# Mutating a helical minibinder against the putative nuclease HARBI1

The site on HARBI1, a putative nuclease from Clupeocephala, posed a mixed chemical problem. Leucine, valine and aromatic side chains lay among arginines, acidic residues and loop backbone, so a binder had to cover greasy surface without leaving polar groups buried and unpaired. All structures and binding outcomes here were computed by a prediction model, and none was measured.

Target sequence: MACPFVRDVVDEEALVLRRAFRRERVFRDRLDPLAFPDDHLYERYRFSADGIRYLCRLLGPRIKHRTARSHALSVEQMVCVALRFFASGAFLYSVGDAEQLNKATICRTIRSVCLAIKALADVFISFPGHRRLCDIKEEFYRIAGFPNVIGAVDCTHIRIKAPSGAHEADFVNRKSFHSINVQMVCNADCVISNVVAKWPGSVHDSRIFRASEIYQCLSQGEFSGVLLGDRGYGCQPFLLTPFTDPQEAQQAYNHAHARTRARVEMTFGLLKARFHCLHKLRVSPVRACDITVACAVLHNVACLRKERAPRVPPAMDWDNPAIFPDDDSGRLLRDQYVLNYFS

Starting binder: MNDEEDEEFFELIEEFLKFRKEYRELRKEIDERDEDAFRKAESANGDGGDDVLFLREIRRALRRIRYFILAIRYLPLEQRFQKLYHRYFRR

This is the structural model for those sequences.
């Protein structure tokens, strides 16, 4: 069966394989995928040698147990196979010029590592973070003077191949491609503090948010502070949105709001630039959700370990298709913010 | 970060994940029961069924006590984790 994680471009891959058959034999340990300069490792894996070693130690117990029966791959080889896939979306892994791997082994390896990374999501993706709320609010305030912010929320579409079956249309978004719609919340340093990856691409951002556990926690007052969201969410007492037709001081509010919320758009850009597989995933929706969460975990590991940031192209402007109605108490709070902080 | 701090952090991860799983499962049970109780309270006609409602209130209170006990057990672990997390990532 064709591997869902591997593109099957027969002629181009066959040519690459023929060129790659001339293996360079170095006197270092054969099959050591980390015996290269950091620029080479970053190009292939989006992590430094030390970052990859850290991931191997972190993930080893979960991966080693799953492959104890019979396997040809070390933990280091498995992690590098998965990182190469996440970084490029393409496949044909060559571990230190040494091993030709069949597609089934590559597919199982990517799946195993992906699930091991996803299992760490509660550690590395925690709302509002493993930090004091006052520190989070201060960091957001430094951006553009917007007070009391504990997160910036938005959704991003992860393009997928058309799923088989009766529910295909559920995944078609307003731009007429198949996707999953993924909610993320980030802090001022672009560290992801919440991920909801379970909704088809036809589902609107506000519905995803209202159905989420973070919505329930915020509505019950479990956290002191507000999220910033775009107009598609509808203003709430815990989620502030911009004014539609801002007047006078409302313009200053909208300006600070936009500059502060831009952190989540930057976070999506960083995530997708580091993990190019997220531009199109030729897998089932369930597996696309798993890969997205795994990449979000890896993004946070990279941020927290201060790995080199990828280059992010400029954002494209897109119109939101709908504006959801505001809650009355949300509008009152938004008006109070204008009066108290932007007048 | 050094190898000793890495190993301490990695050992703490498994305890943290276990308690997060238990916490989330209990939270979901409480939320589902609260939503069901609100729906039934809104549709109650005031007739018989007071004994059933009383037993549900007792079960709901016992679940809240379990949630509270789990939260108390979780708090020291979360405090340990946040302290090490701050040192580990220098934030």
């Amino acid at each position: 069966m064709a591997c869902p994680f591997v593109r099957d471009v027969v002629d181009e891959e066959a040519l690459v394989l023929r060129r790659a058959f001339r293996r360079e034999r170095v006197f270092r340990d054969r099959l050591d995928p980390l015996a290269f300069p950091d620029d080479h490792l970053y190009e292939r894996y989006r992590f430094s040698a030390d970052g990859i070693r850290y991931l191997c130690r972190l993930l080893g117990p979960r991966i080693k147990h799953r492959t104890a029966r019979s396997h040809a791959l070390s933990v280091e080889q498995m992690v590098c196979v998965a990182l190469r896939f996440f970084a490029s979306g393409a496949f044909l892994y060559s571990v230190g010029d040494a091993e030709q791997l069949n597609k089934a082994t590559i597919c199982r390896t990517i799946r195993s590592v992906c699930l091991a990374i996803k299992a760490l999501a509660d550690v590395f993706i925690s709302f509002p973070g493993h930090r004091r709320l006052c520190d989070i609010k201060e960091e957001f305030y430094r951006i553009a003077g917007f007070p009391n912010v504990i997160g910036a929320v938005d959704c991003t579409h992860i393009r997928i191949k058309a799923p088989s079956g009766a529910h295909e249309a559920d995944f078609v978004n307003r731009k007429s491609f198949h996707s999953i719609n993924v909610q993320m919340v980030c802090n001022a340093d672009c560290v992801i503090s919440n991920v909801v990856a379970k909704w088809p691409g036809s589902v609107h951002d506000s519905r995803i948010f209202r159905a989420s556990e973070i919505y329930q926690c915020l509505s019950q007052g479990e956290f002191s502070g507000v999220l910033l969201g775009d107009r598609g969410y509808g203003c709430q007492p815990f989620l502030l949105t911009p004014f539609t037709d801002p007047q006078e001081a409302q313009q200053a509010y909208n300006h600070a709001h936009a500059r502060t919320r831009a952190r989540v758009e930057m976070t999506f850009g960083l995530l997708k630039a580091r993990f190019h597989c997220l531009h199109k995933l030729r897998v089932s929706p369930v597996r696309a959700c798993d890969i997205t969460v795994a990449c979000a975990v890896l993004h946070n590991v990279a941020c927290l370990r201060k790995e080199r940031a990828p280059r992010v192209p400029p954002a494209m402007d897109w119109d939101n298709p709908a504006i959801f109605p505001d809650d009355d108490s949300g509008r009152l709070l938004r008006d109070q913010y204008v009066l108290n902080y932007f007048s | 970060m050094n190898d000793e701090e890495d190993e301490e952090f990695f050992e703490l991860i498994e305890e943290f994940l276990k308690f997060r799983k238990e916490y989330r499962e209990l939270r979901k049970e409480i939320d589902e029961r609260d939503e069901d109780a609100f729906r039934k309270a809104e549709s109650a006609n005031g007739d018989g069924g007071d004994d059933v409602l009383f037993l549900r209130e007792i079960r709901r209170a016992l679940r809240r006590i379990r949630y509270f006990i789990l939260a108390i057990r979780y708090l020291p672990l979360e405090q340990r984790f946040q302290k090490l997390y701050h040192r580990y990532f220098r934030r």

The 91-residue binder presented two helices. The first ran past the target's Tyr54, Arg57, Arg62, Asp122 and Val123, while the second lay mainly against its His130 and Leu304. Each design was made from, and compared with, the current lead, initially the starting binder. Mutations always refer to the binder.

## Y85F

Y85F was predicted to stabilize the complex and became the current lead. On helix 2, Phe85 rested against the target's His130 and Leu304, just as tyrosine had. Removing the hydroxyl may have spared a polar group from burial while preserving the ring. Elsewhere, binder Phe89 reached target Phe124, and binder Asp31 gained a hydrogen bond to target Gln216.

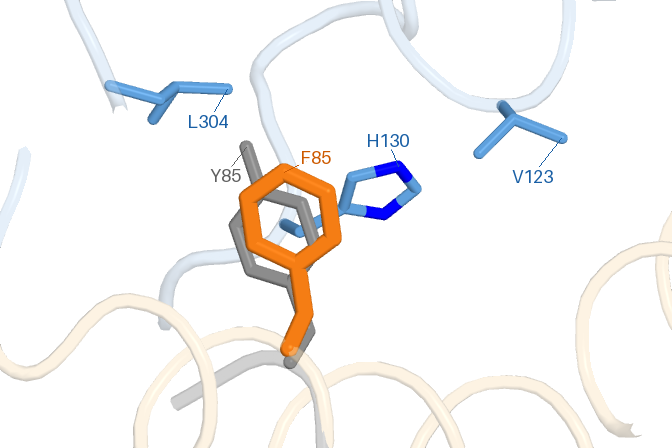
Y85F beside target Val123, His130 and Leu304, with the old side chain in gray, the new one in orange and target residues in blue. In every panel, a dashed line is a polar contact in that particular model; a bond that most other predictions lack is treated as absent in the text.

## D6E

With D6E, the model judged the binder less likely to bind. Asp6, early in helix 1, had touched target Tyr54 and formed a salt bridge with target Arg57. Glutamate kept the bridge but left Tyr54, and binder Asp3 lost its own bridge to Arg57. The extra methylene probably disturbed this compact charged cluster. Asp6 stayed.

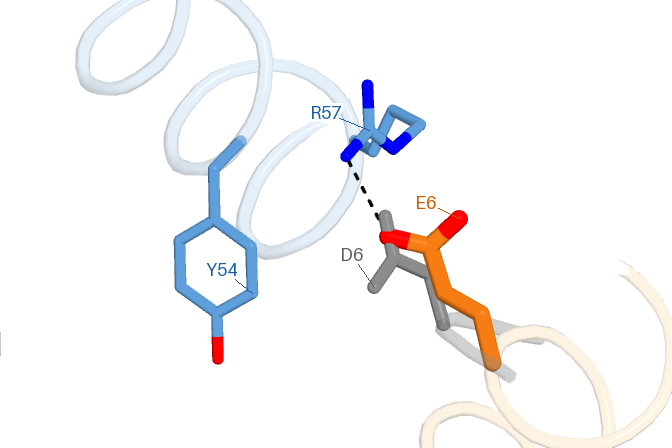
D6E with target Tyr54 and Arg57.

## F10I

F10I was predicted to destabilize the complex and was dropped. Phe10 on helix 1 had spanned the target's Tyr54, Arg57 and Leu58, whereas isoleucine reached only the latter two. Although still hydrophobic, the shorter, branched side chain apparently could not cover the same surface.

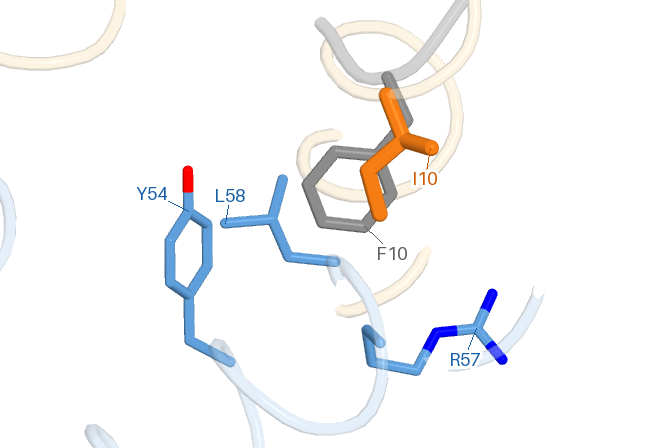
F10I with target Tyr54, Arg57 and Leu58.

## R64M

R64M left predicted binding about the same, so the current lead stood. Arg64 on helix 2 had only grazed target Ser219 and Gln220. Methionine settled against Gln220, but exchanging a charge for this nonpolar contact seemed to matter little.

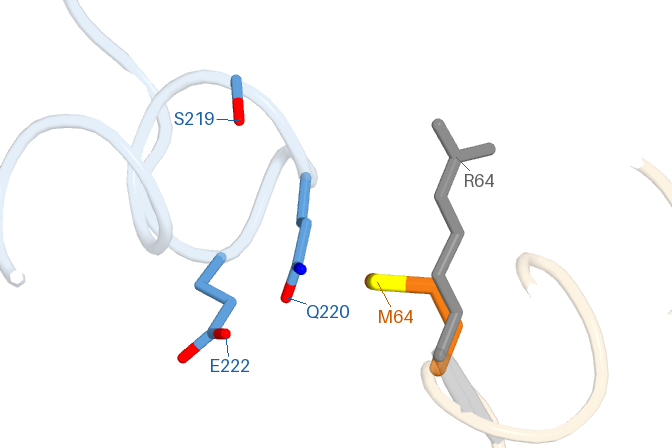
R64M near target Ser219, Gln220 and Glu222.

## R24H

The model found R24H about as likely to bind as the current lead, and it was not kept. Arg24 on helix 1 had formed a salt bridge with target Asp122; histidine merely brushed Asp122 and Glu213. Binder Arg27 gained a bridge to target Glu213, which may have offset the loss.

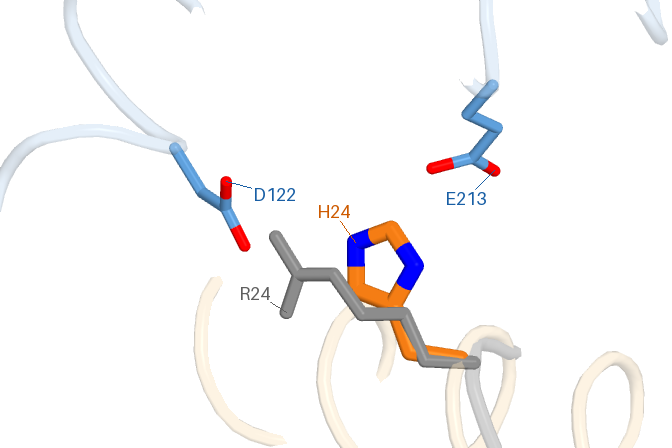
R24H near target Asp122 and Glu213.

## F85L

F85L made binding less likely, by the model, and Phe85 was retained. Leucine still met target His130 but no longer reached Leu304, and binder Phe16 also lost contact with His130. Since tyrosine and phenylalanine had both spanned these two target residues, the position appeared to need a ring's reach as well as nonpolar character.

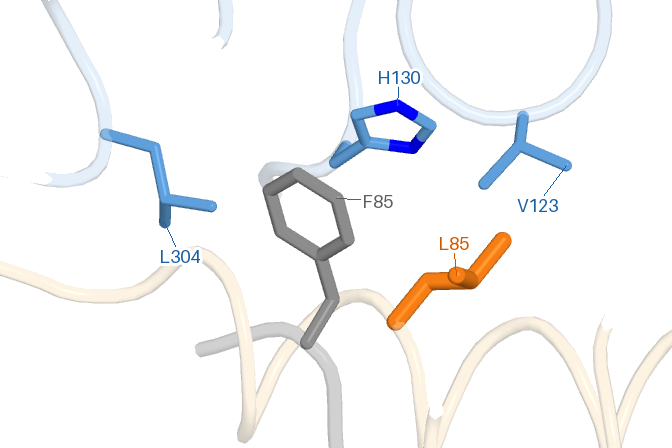
F85L with target Val123, His130 and Leu304.

## F16Y+L17Q+H86N

Together, F16Y+L17Q+H86N were predicted to stabilize the complex, and this design became the current lead. On helix 1, Tyr16 preserved phenylalanine's contacts with target Val123 and His130. Leu17 had simply leaned on Val123; glutamine did so too, while hydrogen bonding to the target's Arg62, Asp122 and Ala119 backbone. On helix 2, Asn86 replaced histidine's glancing contacts with a hydrogen bond to the target's His130 backbone.

Amides can both donate and accept hydrogen bonds, which plausibly suited these polar surroundings and outweighed losses such as the salt bridge from binder Glu14 to target Arg62. No mutation was tested alone, so the credit remained shared.

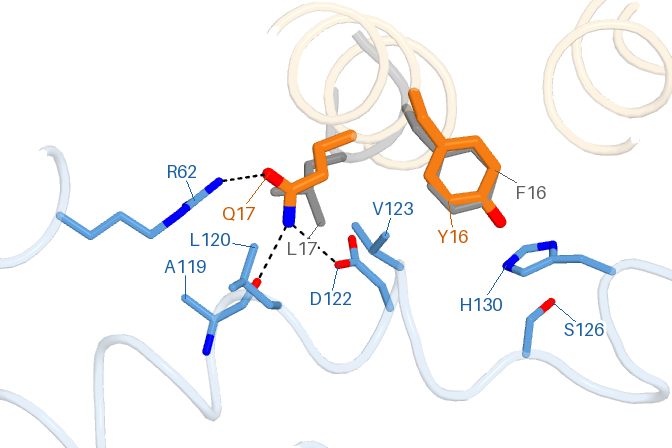
L17Q and F16Y among target Arg62, Ala119, Leu120, Asp122, Val123, Ser126 and His130.

## I30F+S43A+Q82S

The combination I30F+S43A+Q82S was less likely to bind, by the model, and was discarded. Positions 30 and 43 on helix 1 had no consistent target contact before or after. Gln82 on helix 2 had lain against the target's His130 and Arg131 and hydrogen bonded to the backbone of Arg131 and Arg132. Serine reached only His130, albeit with a hydrogen bond. Binder Arg24 and Arg27 also lost salt bridges, so the shorter side chain was just one possible cause.

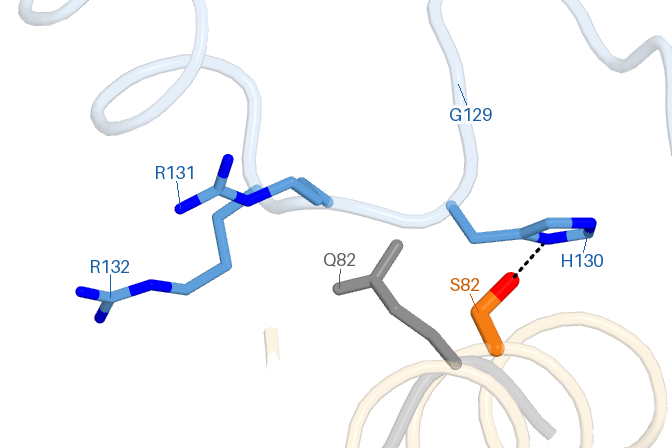
Q82S beside target Gly129, His130, Arg131 and Arg132.

## D31H+I69A+R87K

D31H+I69A+R87K was predicted to destabilize the complex greatly and was set aside. His31 on helix 1 touched target Gln216, where Asp31 now had no stable contact. Helix 2 positions 69 and 87 did not engage the target in either form. Yet binder Gln82 lost its hydrogen bond to the target's Arg131 backbone, and binder Tyr88 lost its bond to target Tyr54. The mutated residues' own contacts did not explain the outcome.

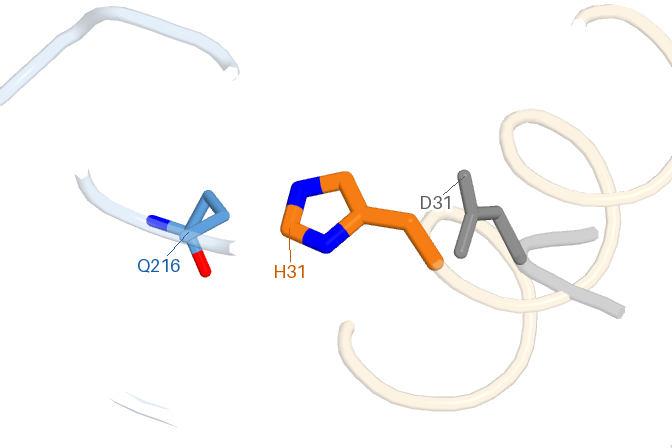
D31H next to target Gln216.

## K28R+Y67M+Y88H

Predicted stability was essentially unchanged by K28R+Y67M+Y88H, and the current lead remained. Position 28 on helix 1 stayed clear of the target. On helix 2, Met67 gave up tyrosine's contact with target Gln220 and only skimmed Glu222. His88 both touched and hydrogen bonded to target Tyr54, as Tyr88 had, suggesting that another polar ring could fill this role.

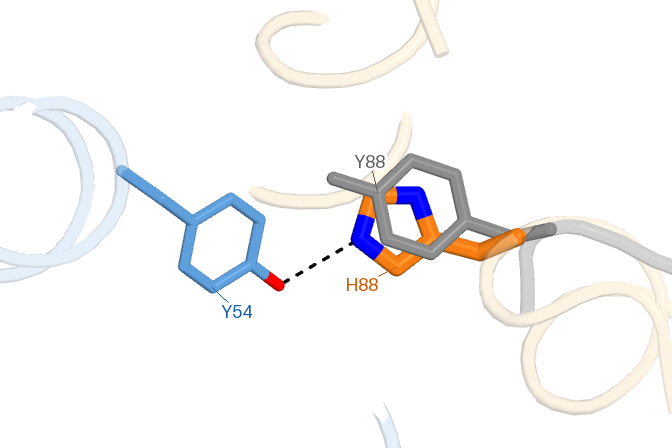
Y88H with target Tyr54.

## E57R+Q82S+Y88F

By the model, E57R+Q82S+Y88F was far less likely to bind, and it was not adopted. Binder position 57 on helix 2 made no lasting contact with either charge. Ser82 lost glutamine's backbone hydrogen bonds and scarcely met target His130. Phe88, lacking a hydroxyl, traded target Tyr54 for Leu304. Losing both polar anchors plausibly hurt, though their effects were not separated.

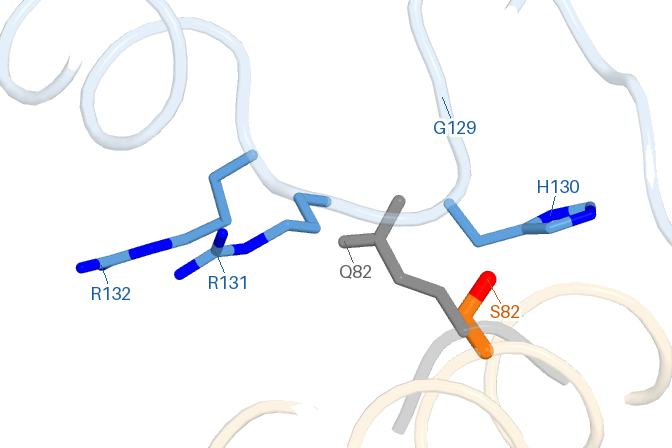
Q82S near target Gly129, His130, Arg131 and Arg132.

## D6E in the later background

D6E, now made in the current lead, was predicted to be strongly destabilizing and was again dropped. As before, glutamate kept the bridge to target Arg57 but left Tyr54, and binder Asp3 lost its bridge. Hydrogen bonds from binder Tyr88 to target Tyr54 and from binder Gln82 to the target's Arg131 backbone also disappeared. The repeat suggested that length mattered even with charge preserved.

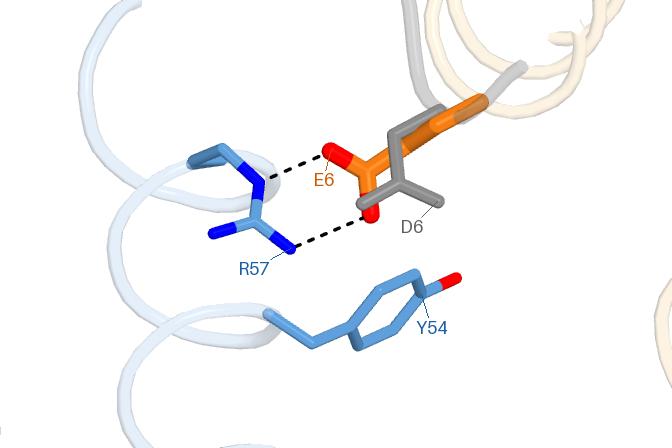
D6E in the later background, with target Tyr54 and Arg57.

## F89M

F89M left the binder much less likely to bind, according to the model, so Phe89 stayed. Near the end of helix 2, its ring had contacted target Phe124 and Leu304. Methionine kept Leu304 and formed a backbone hydrogen bond with target Lys306, but both it and binder Phe85 lost Phe124. A flexible chain seemed a poor substitute within this aromatic cluster.

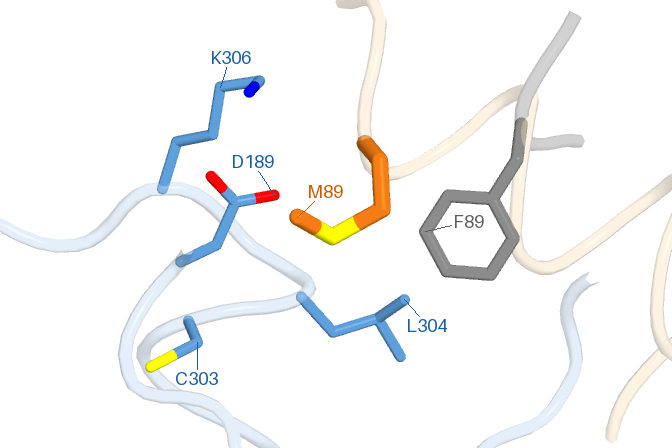
F89M near target Asp189, Cys303, Leu304 and Lys306, with the old binder laid onto the new pose.

## D3P+R24K+F81M

A large predicted destabilization followed D3P+R24K+F81M, and none was carried forward. On helix 1, Pro3 and Lys24 lost the salt bridges to target Arg57 and Asp122, respectively. Met81 on helix 2 kept phenylalanine's contact with target His130, but binder Gln82, Asn86 and Tyr88 each lost hydrogen bonding. Because R24H had been tolerated earlier, the missing Asp122 bridge seemed an insufficient explanation by itself.

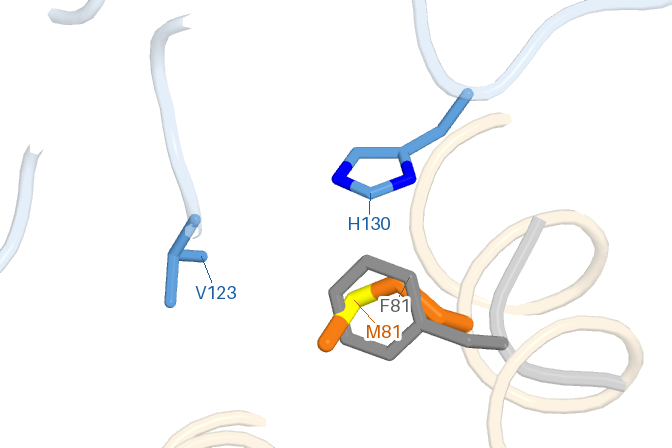
F81M beside target Val123 and His130.

## Y88R

Y88R was predicted to destabilize the complex, and Tyr88 was kept. Arginine lost both the packing and the hydrogen bond with target Tyr54 and sat near target Arg305, where like charges probably repelled. Binder Gln82 also came away from target Arg131.

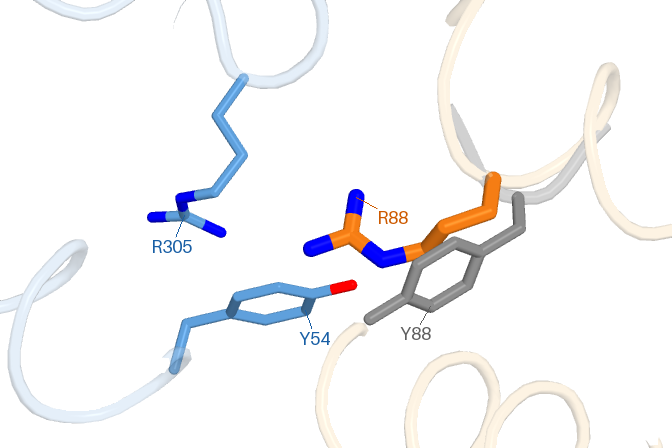
Y88R with target Tyr54 and Arg305.

## What the predictions favored

The best design carried F16Y+L17Q+Y85F+H86N. It was predicted to be far more likely to bind than the starting binder, and the model was confident in its interface.

Final binder: MNDEEDEEFFELIEEYQKFRKEYRELRKEIDERDEDAFRKAESANGDGGDDVLFLREIRRALRRIRYFILAIRYLPLEQRFQKLFNRYFRR

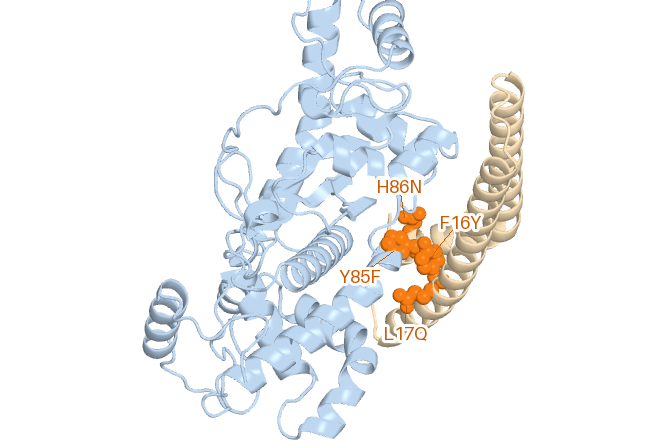
The final complex, with the target in pale blue, the binder in pale orange and side chains that differ from the start as orange spheres.

The predictions favored phenylalanine at binder position 10, against target Tyr54, Arg57 and Leu58, and at 85 and 89, around target Phe124 and Leu304. They preferred a short acid at binder position 6, sharing target Arg57 with binder Asp3. Evidence from combined mutations also supported binder amides: Gln17 between target Arg62 and Asp122, and Gln82 and Asn86 along the target's His130–Arg132 backbone. Binder position 88 appeared to need a hydrogen-bonding ring facing target Tyr54, while 24 and 64 each tolerated a substitution.

The changes to avoid, by the model, were replacing those phenylalanines with aliphatic chains, restoring the hydroxyl at 85, lengthening Asp6, placing a positive charge at 88 and, less certainly, shortening Gln82.